The target was a DUF2442 domain-containing protein from Sulfobacillus.

Target sequence: MHPPTRRIQRVFPIYPTYLLLEFDTGEYRIADFSAEVERGGKLFEPLKQWAFFRQVQVDEDQISIVWPNGLDVDPGVLYVESKPITIRQLMES

Starting nanobody, numbered sequentially along the chain: QVQLQESGGGLVQAGGSLRLSCAASGSISNLHRMGWYRQAPGKQRELVAAIKSDGRTRYANSVKGRFTISRDNAANTVYLQMNSLKPEDTAVYYCNVMYIIGGLRADEYWGQGTQVTVSS

Structure prediction before any mutation:
Amino acid sequence: MHPPTRRIQRVFPIYPTYLLLEFDTGEYRIADFSAEVERGGKLFEPLKQWAFFRQVQVDEDQISIVWPNGLDVDPGVLYVESKPITIRQLMES
Amino acid sequence: QVQLQESGGGLVQAGGSLRLSCAASGSISNLHRMGWYRQAPGKQRELVAAIKSDGRTRYANSVKGRFTISRDNAANTVYLQMNSLKPEDTAVYYCNVMYIIGGLRADEYWGQGTQVTVSS
């Protein structure tokens, strides 16, 4: 089964390796990259550095997120693997 | 577990064309993203082009309009058609695949590289 296709409107990096994602539905979700950062690899290793991790951007042409080294992640994967956030959770942080 | 073999590099005059191929073998189910990186002497390895299993592509700005990436999912092979080659395209070109193991996690596999040299 394919992950559902979603469009990401904005991405907000959160120290040390989290992304707050705003989807085109108005829904907010948190994606946790801690495991990918710990695993490493030539493309994932730079994500260990906050200065690099925070450079993530929405790629408007491909409807994905991308880091400066060309590593990207599809919005459907991000949606399935992220967790929803409620307004109460945001207010309590 | 995944082995990559690049081919198609060589010497070509400026303005010419080359077609690179990269065949993946081994445990090749769930190959999600295939692509090409290049590294010139004294420079960092940079993305050239990538293609996902659904056909979506990404290109470095320096090659847009000149290079075309494609893949044959049945053959687990990715191609890079390089047209209008310039001397600054001279580099070792590396095949890269990303094997999705679940969630946001991926394994990276790299080929040994193939030399492309563009003479003026």

Every structure and binding effect described here was computed, not measured.

The first step was L104F, in the binder's CDR3. L104 rested against the target's F33, E36, L78 and E81, and its backbone hydrogen-bonded to E36. In the prediction, the interface after the swap was about as stable as before. F104 kept those contacts and also reached the target's A31, D32 and V77. The site evidently had room for a ring, but the wider contact brought no clear gain, so the starting sequence remained the working design.

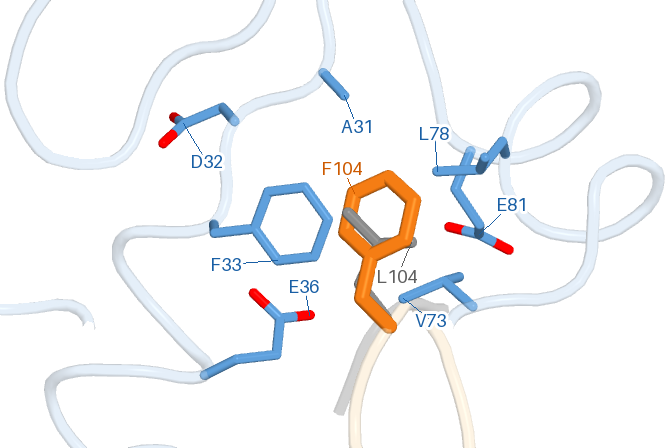
L104F near target A31, F33, E36, L78 and E81, with the old side chain gray, the new one orange and target residues blue. Here and below, any dashes link polar atoms that lie close in one sampled model; the text follows the consensus of the predictions, so the two can differ.

The next step paired R33K in CDR1 with R58Y in CDR2. R33 formed a salt bridge with the target's D72 and a hydrogen bond to its G70 backbone, while R58 lay against target D59 and V66 and bridged to D59 and D72. Honestly, the double mutant looked like a wash in the model, and it was not kept. K33 preserved the arginine's contacts, but Y58 found no lasting partner, and binder R56 and T57 lost their bonds. Binder H32 gained a hydrogen bond to target D72 and binder I100 met target V77, which may have compensated.

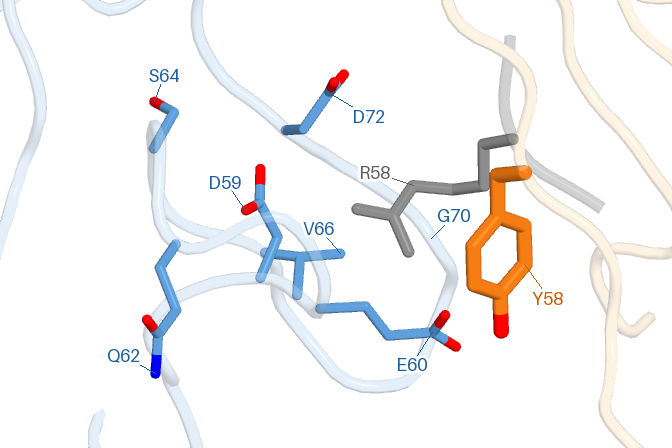
R58Y with target D59, Q62, V66 and D72.

E108Y changed a CDR3 glutamate that nestled against the target's G41 through F44 and hydrogen-bonded to the backbone of K42, L43 and F44. Relative to the working design, predicted binding deteriorated. The mutant could not be placed reliably, so its contacts were unknown. A carboxylate can accept hydrogen bonds from neighboring backbone NH groups at once, which a bulky tyrosine probably could not imitate.

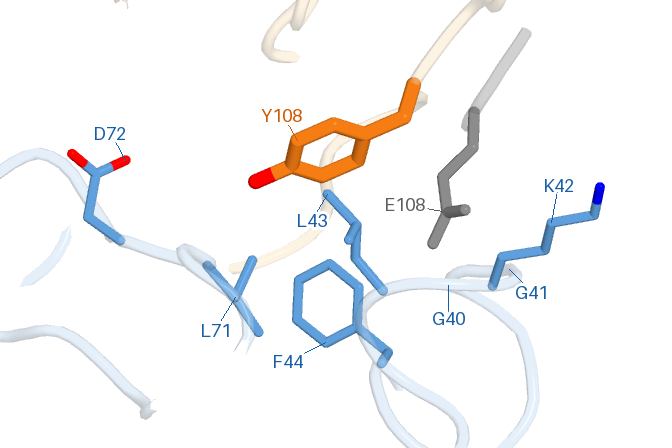
E108Y with target G41, K42, L43 and F44.

R56D reversed a charge in CDR2, where R56 formed a salt bridge with the target's D74 and a hydrogen bond to its Q62 backbone. The computed call was weaker binding. No trustworthy pose emerged, but an aspartate facing D74 would likely turn attraction into repulsion.

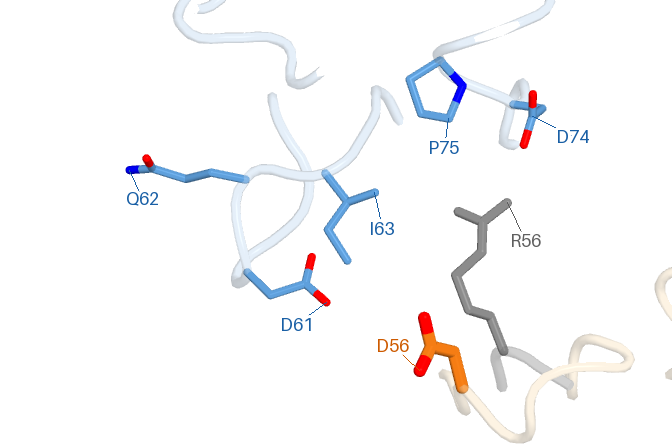
R56D with target D61, Q62 and D74.

K52S shortened a CDR2 lysine that bridged to the target's D72 and D74. With this swap, predicted affinity held roughly steady, and the working design stayed as it was. S52 made no persistent contact, and binder R56 lost its bond to target Q62. Exposed salt bridges often contribute little because water competes for both partners, which may explain the tolerance.

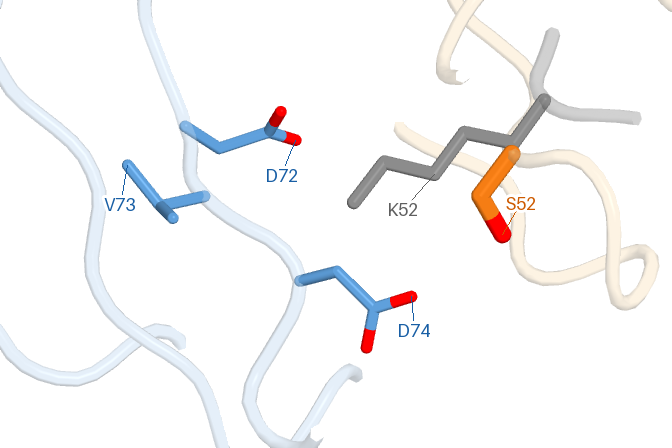
K52S with target D72, V73 and D74.

R58E returned to the binder arginine that paired with the target's D59 and D72. The modelled interface was less stable afterward, and no dependable pose was found. Tyrosine had been tolerated here alongside R33K, so the likelier problem was a negative charge beside the target's aspartates, more than the loss of arginine.

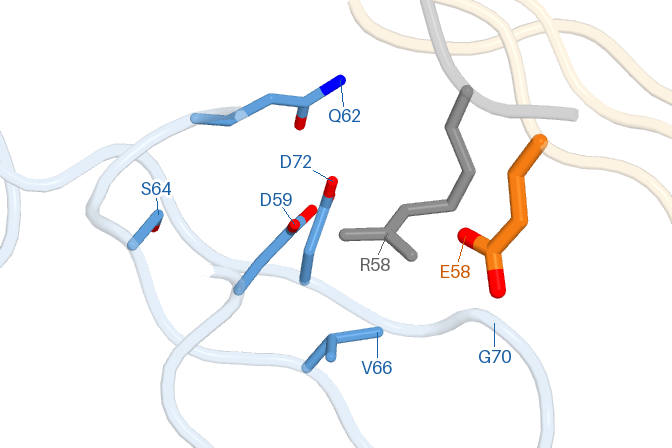
R58E with target D59, V66 and D72.

R105K altered a CDR3 arginine that leaned on the target's E36, bonded to it through the backbone and sat near the like-charged target R39. The mutant looked no better or worse in the prediction and was set aside. K105 retained only the backbone bond, which needs no particular side chain. It was also still long and positive, so perhaps little that mattered had changed.

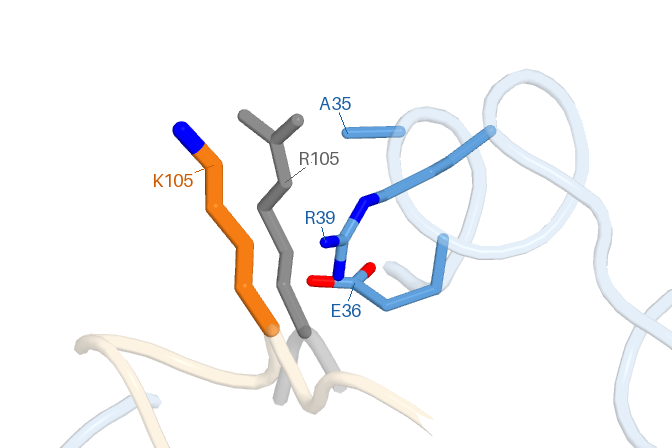
R105K with target A35, E36 and R39.

I101V trimmed a CDR3 residue that had no consistent contact with the target. Computed binding persisted essentially unchanged, as did the working design. V101 also stayed clear of the target, so the missing methyl group presumably had little to affect.

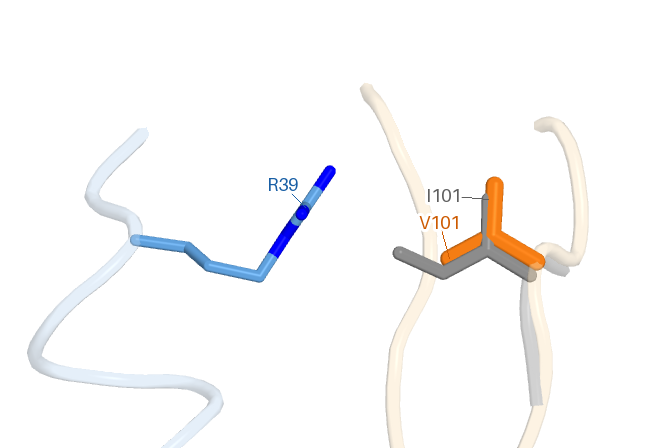
I101V with target R39.

The following step combined L104Y and A106L in CDR3. L104 sat among the target's F33, E36, L78 and E81, while A106 only grazed target F44. The predicted call was improved binding, and the double mutant became the working design. L106 packed against F44, whereas Y104 touched only E81. Binder H32 gained a hydrogen bond to the target's D72 backbone, and binder R105 lost its bond to E36. Leucine's greater reach toward an aromatic ring is a plausible source of the gain, but neither swap was tested alone.

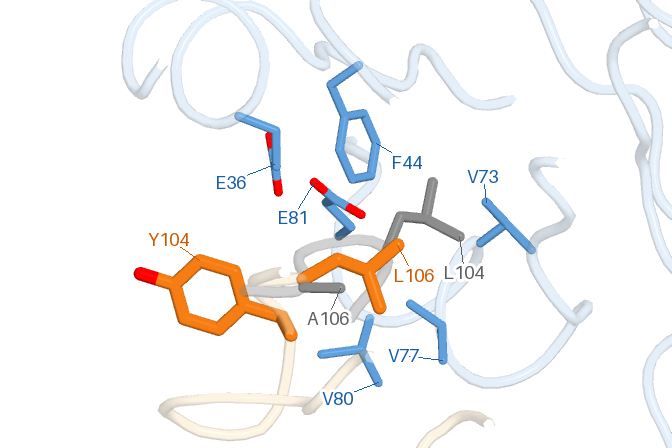
L104Y and A106L with target E36, F44, V77 and E81, the old binder laid onto the new pose.

R105G removed a binder side chain that by now pressed against the target's R39, positive against positive. Predicted affinity rose sharply, and the swap was carried forward. G105 merely brushed target E36, but binder I101 now lay against R39 and the backbone of binder Y104 bonded to E36. Glycine probably relieved both repulsion and crowding, and its flexible backbone may have let the loop settle. Lysine, tried earlier, would have retained the charge and much of the bulk.

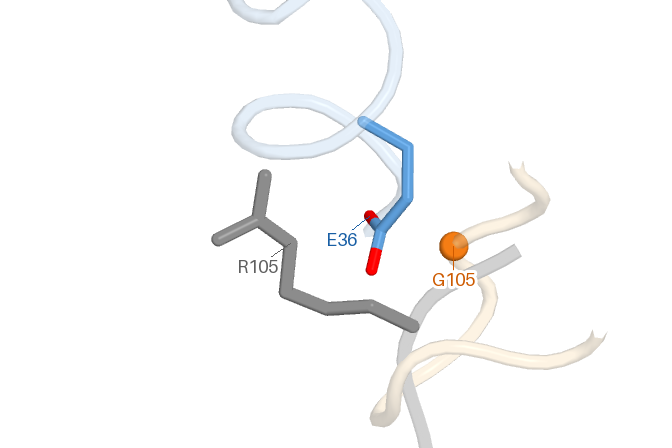
R105G with target E36, the old binder laid onto the new pose.

E108D shortened the binder glutamate that lay along the target's G41, K42 and L43 and bonded to the backbone of the latter two. The interface was predicted to be far less stable. D108 hardly reached L43, the backbone bonds were gone, and binder H32 no longer packed on target D72. The charge was the same, so this site seemed to need a carboxylate at exactly glutamate's reach.

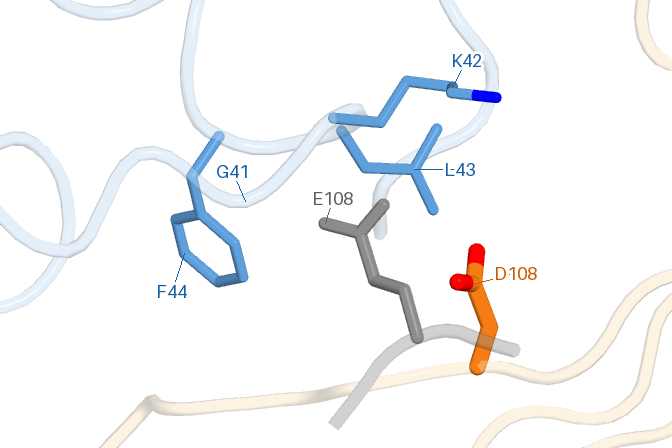
E108D with target G41, K42, L43 and F44.

M98L exchanged a CDR3 methionine that rested on the target's L43. In the model this mutant looked like an improvement, and it became the working design. L98 touched the same residue, so the contacts alone did not explain the gain. A branched, less flexible side chain may have fitted that hydrophobic spot at a lower cost in mobility.

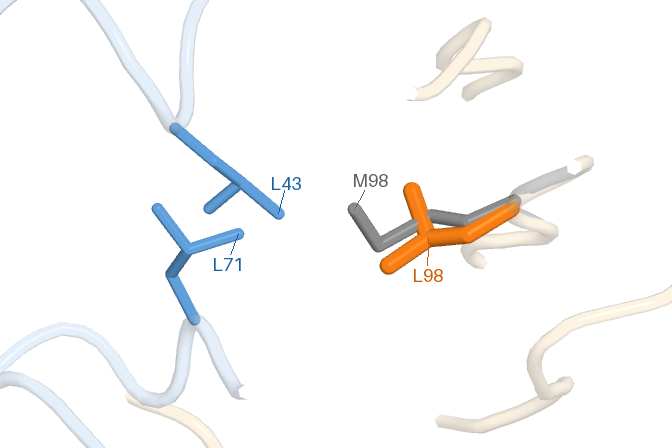
M98L with target L43 and L71.

L98D put a carboxylate in place of the binder leucine lying against target L43. Predicted binding deteriorated, so leucine stayed. D98 scarcely met L43, and binder H32 and Y104 lost hydrogen bonds to target D72 and E81, respectively, although binder R58 picked up target Q62 and S64. A charge beside a hydrocarbon side chain likely gives up water with nothing in return.

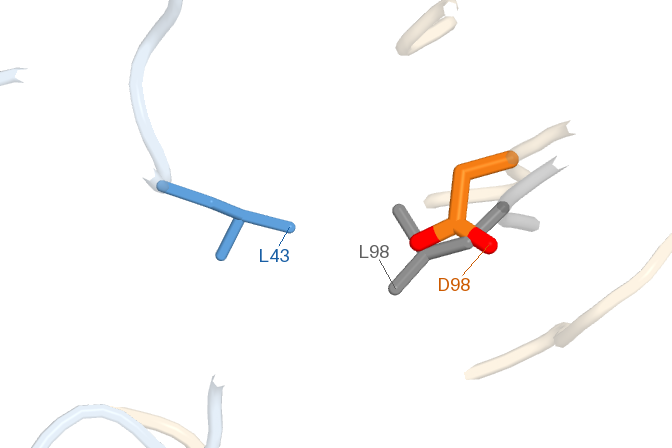
L98D with target L43.

G102E added a side chain to a CDR3 glycine that lightly touched the target's E36. The computed call was much weaker binding. E102 found no stable partner, binder I101 left target R39, and binder H32 traded its hydrogen bonds with target D72 for packing on D74 and V77. The loop may have needed glycine's backbone freedom, and a negative charge near E36 could have added to the cost.

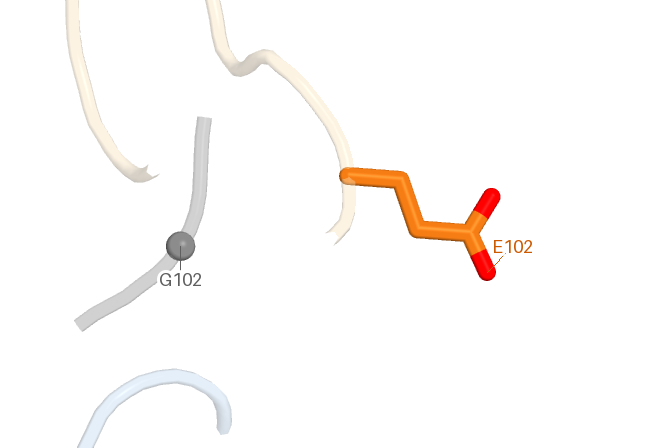
G102E, the old binder laid onto the new pose, with no target residue close enough to be drawn.

G103F changed the neighboring binder glycine, which skimmed the target's E36, V77 and E81. With this swap, predicted affinity fell steeply. F103 made only glancing contact with target V80 and E81. Binder Y104 lost target F33, I101 lost target R39 and H32 lost a bond to target D72, and new packing elsewhere did not make up for it. The ring probably displaced a closely fitted turn without finding a pocket of its own.

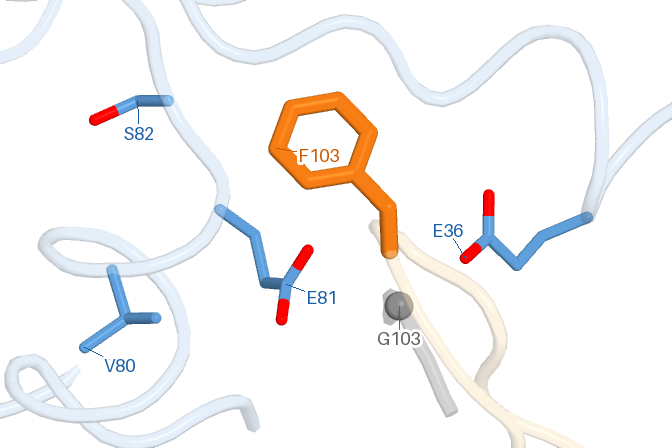
G103F with target E36, V80 and E81.

I101A and G102E were then made together in CDR3, where I101 packed against the target's R39 and G102 just met its E36. The modelled interface was much less stable. Neither new residue held a contact, and binder L98 and Y104 lost target L43 and A31, respectively. G102E had caused a large drop by itself, so this step said little about the value of I101.

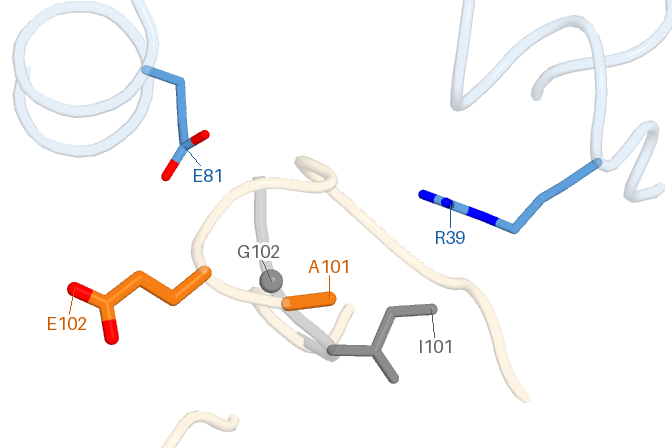
I101A and G102E with target R39 and E81.

The next step joined S53N in CDR2 with D107Y in CDR3. S53 had no regular partner, while D107 formed a salt bridge with the target's R39. In the prediction, the pair looked like a long step backward. N53 also made no lasting contact. Y107 lay against R39 and hydrogen-bonded to it, but binder I101 lost that arginine and binder Y104 lost its backbone bond to target E36. Giving up the charge pair is a reasonable suspect, though the two swaps were never separated.

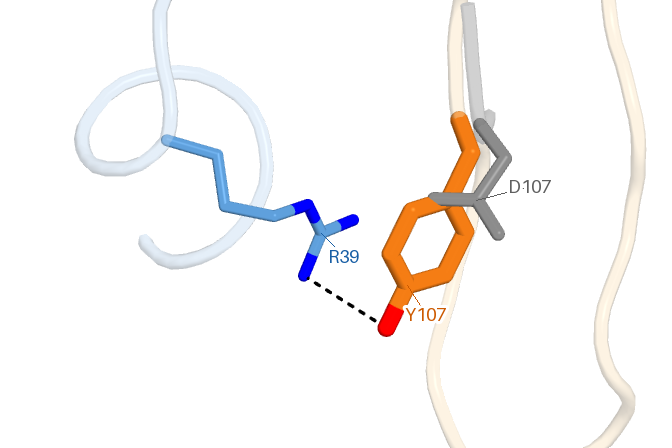
D107Y with target R39, the old binder laid onto the new pose.

R33S shortened the CDR1 arginine that bonded to the target's G70 backbone and bridged to its D72. Computed binding stayed about level, and R33 was retained. S33 lost both interactions, suggesting that they contributed little, perhaps because binder H32 and K52 also engaged D72.

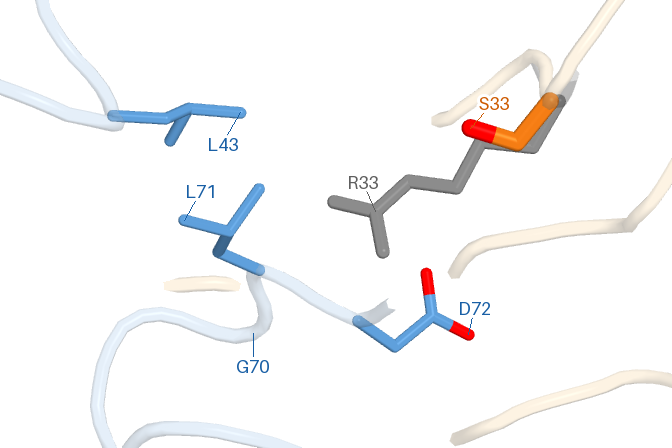
R33S with target G70, L71 and D72.

G105L restored bulk at a CDR3 glycine that only just touched the target's E36 and F44. The predicted call was greatly weakened binding. L105 packed against target E36 and R39, but binder I101 lost R39, Y104 lost target D32 and framework L47 lost target G70. Leucine is uncharged, so glycine's advantage over arginine probably involved size or flexibility and not charge alone.

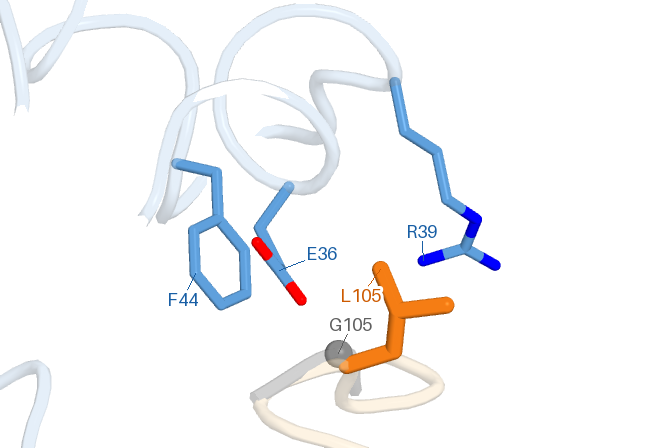
G105L with target E36, R39 and F44.

The best design overall carried M98L, L104Y, R105G and A106L, all in CDR3. It was predicted to bind far better than the start, with a confidently modelled interface.

Final sequence: QVQLQESGGGLVQAGGSLRLSCAASGSISNLHRMGWYRQAPGKQRELVAAIKSDGRTRYANSVKGRFTISRDNAANTVYLQMNSLKPEDTAVYYCNVLYIIGGYGLDEYWGQGTQVTVSS

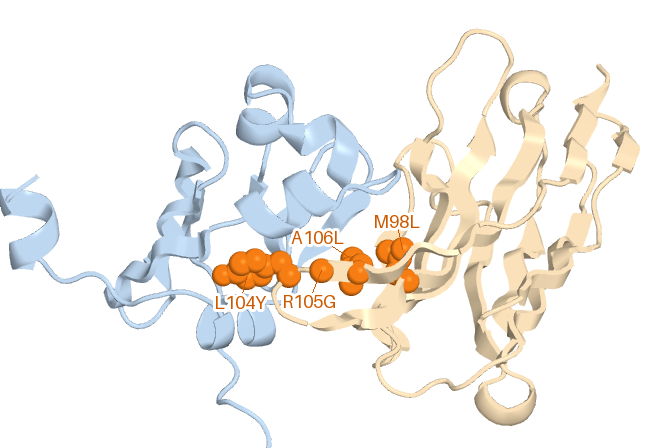
The whole final complex, with the target pale blue, the binder pale orange and the side chains that differ from the start as orange spheres.

For this target, the predictions favored a closely fitted CDR3. Binder position 108 needed glutamate to reach the backbone of target K42 and L43, and neither aspartate nor tyrosine could replace it. Hydrophobic side chains suited the adjoining surface, with binder L98, helped by framework Y37 and W110, on target L43 and binder L106 on target F44. In the final model, binder Y104 spread over target A31, D32, F33, E36, V77, L78 and E81 and hydrogen-bonded to the backbone of E81 and S82, although its own contribution was never isolated. Binder D107 and I101 met target R39, and keeping that salt bridge looked prudent.

The predictions also favored glycine at binder positions 102, 103 and 105, where every larger replacement tried was very costly, even when it made contacts of its own. Across from the target's acidic D59, D72 and D74, the binder's positive charges at 33 and 52 were individually dispensable, but negative charges at 56 or 58 were unfavorable. The other things to avoid were a charge at binder position 98 and a long, positive side chain at 105, beside the target's R39.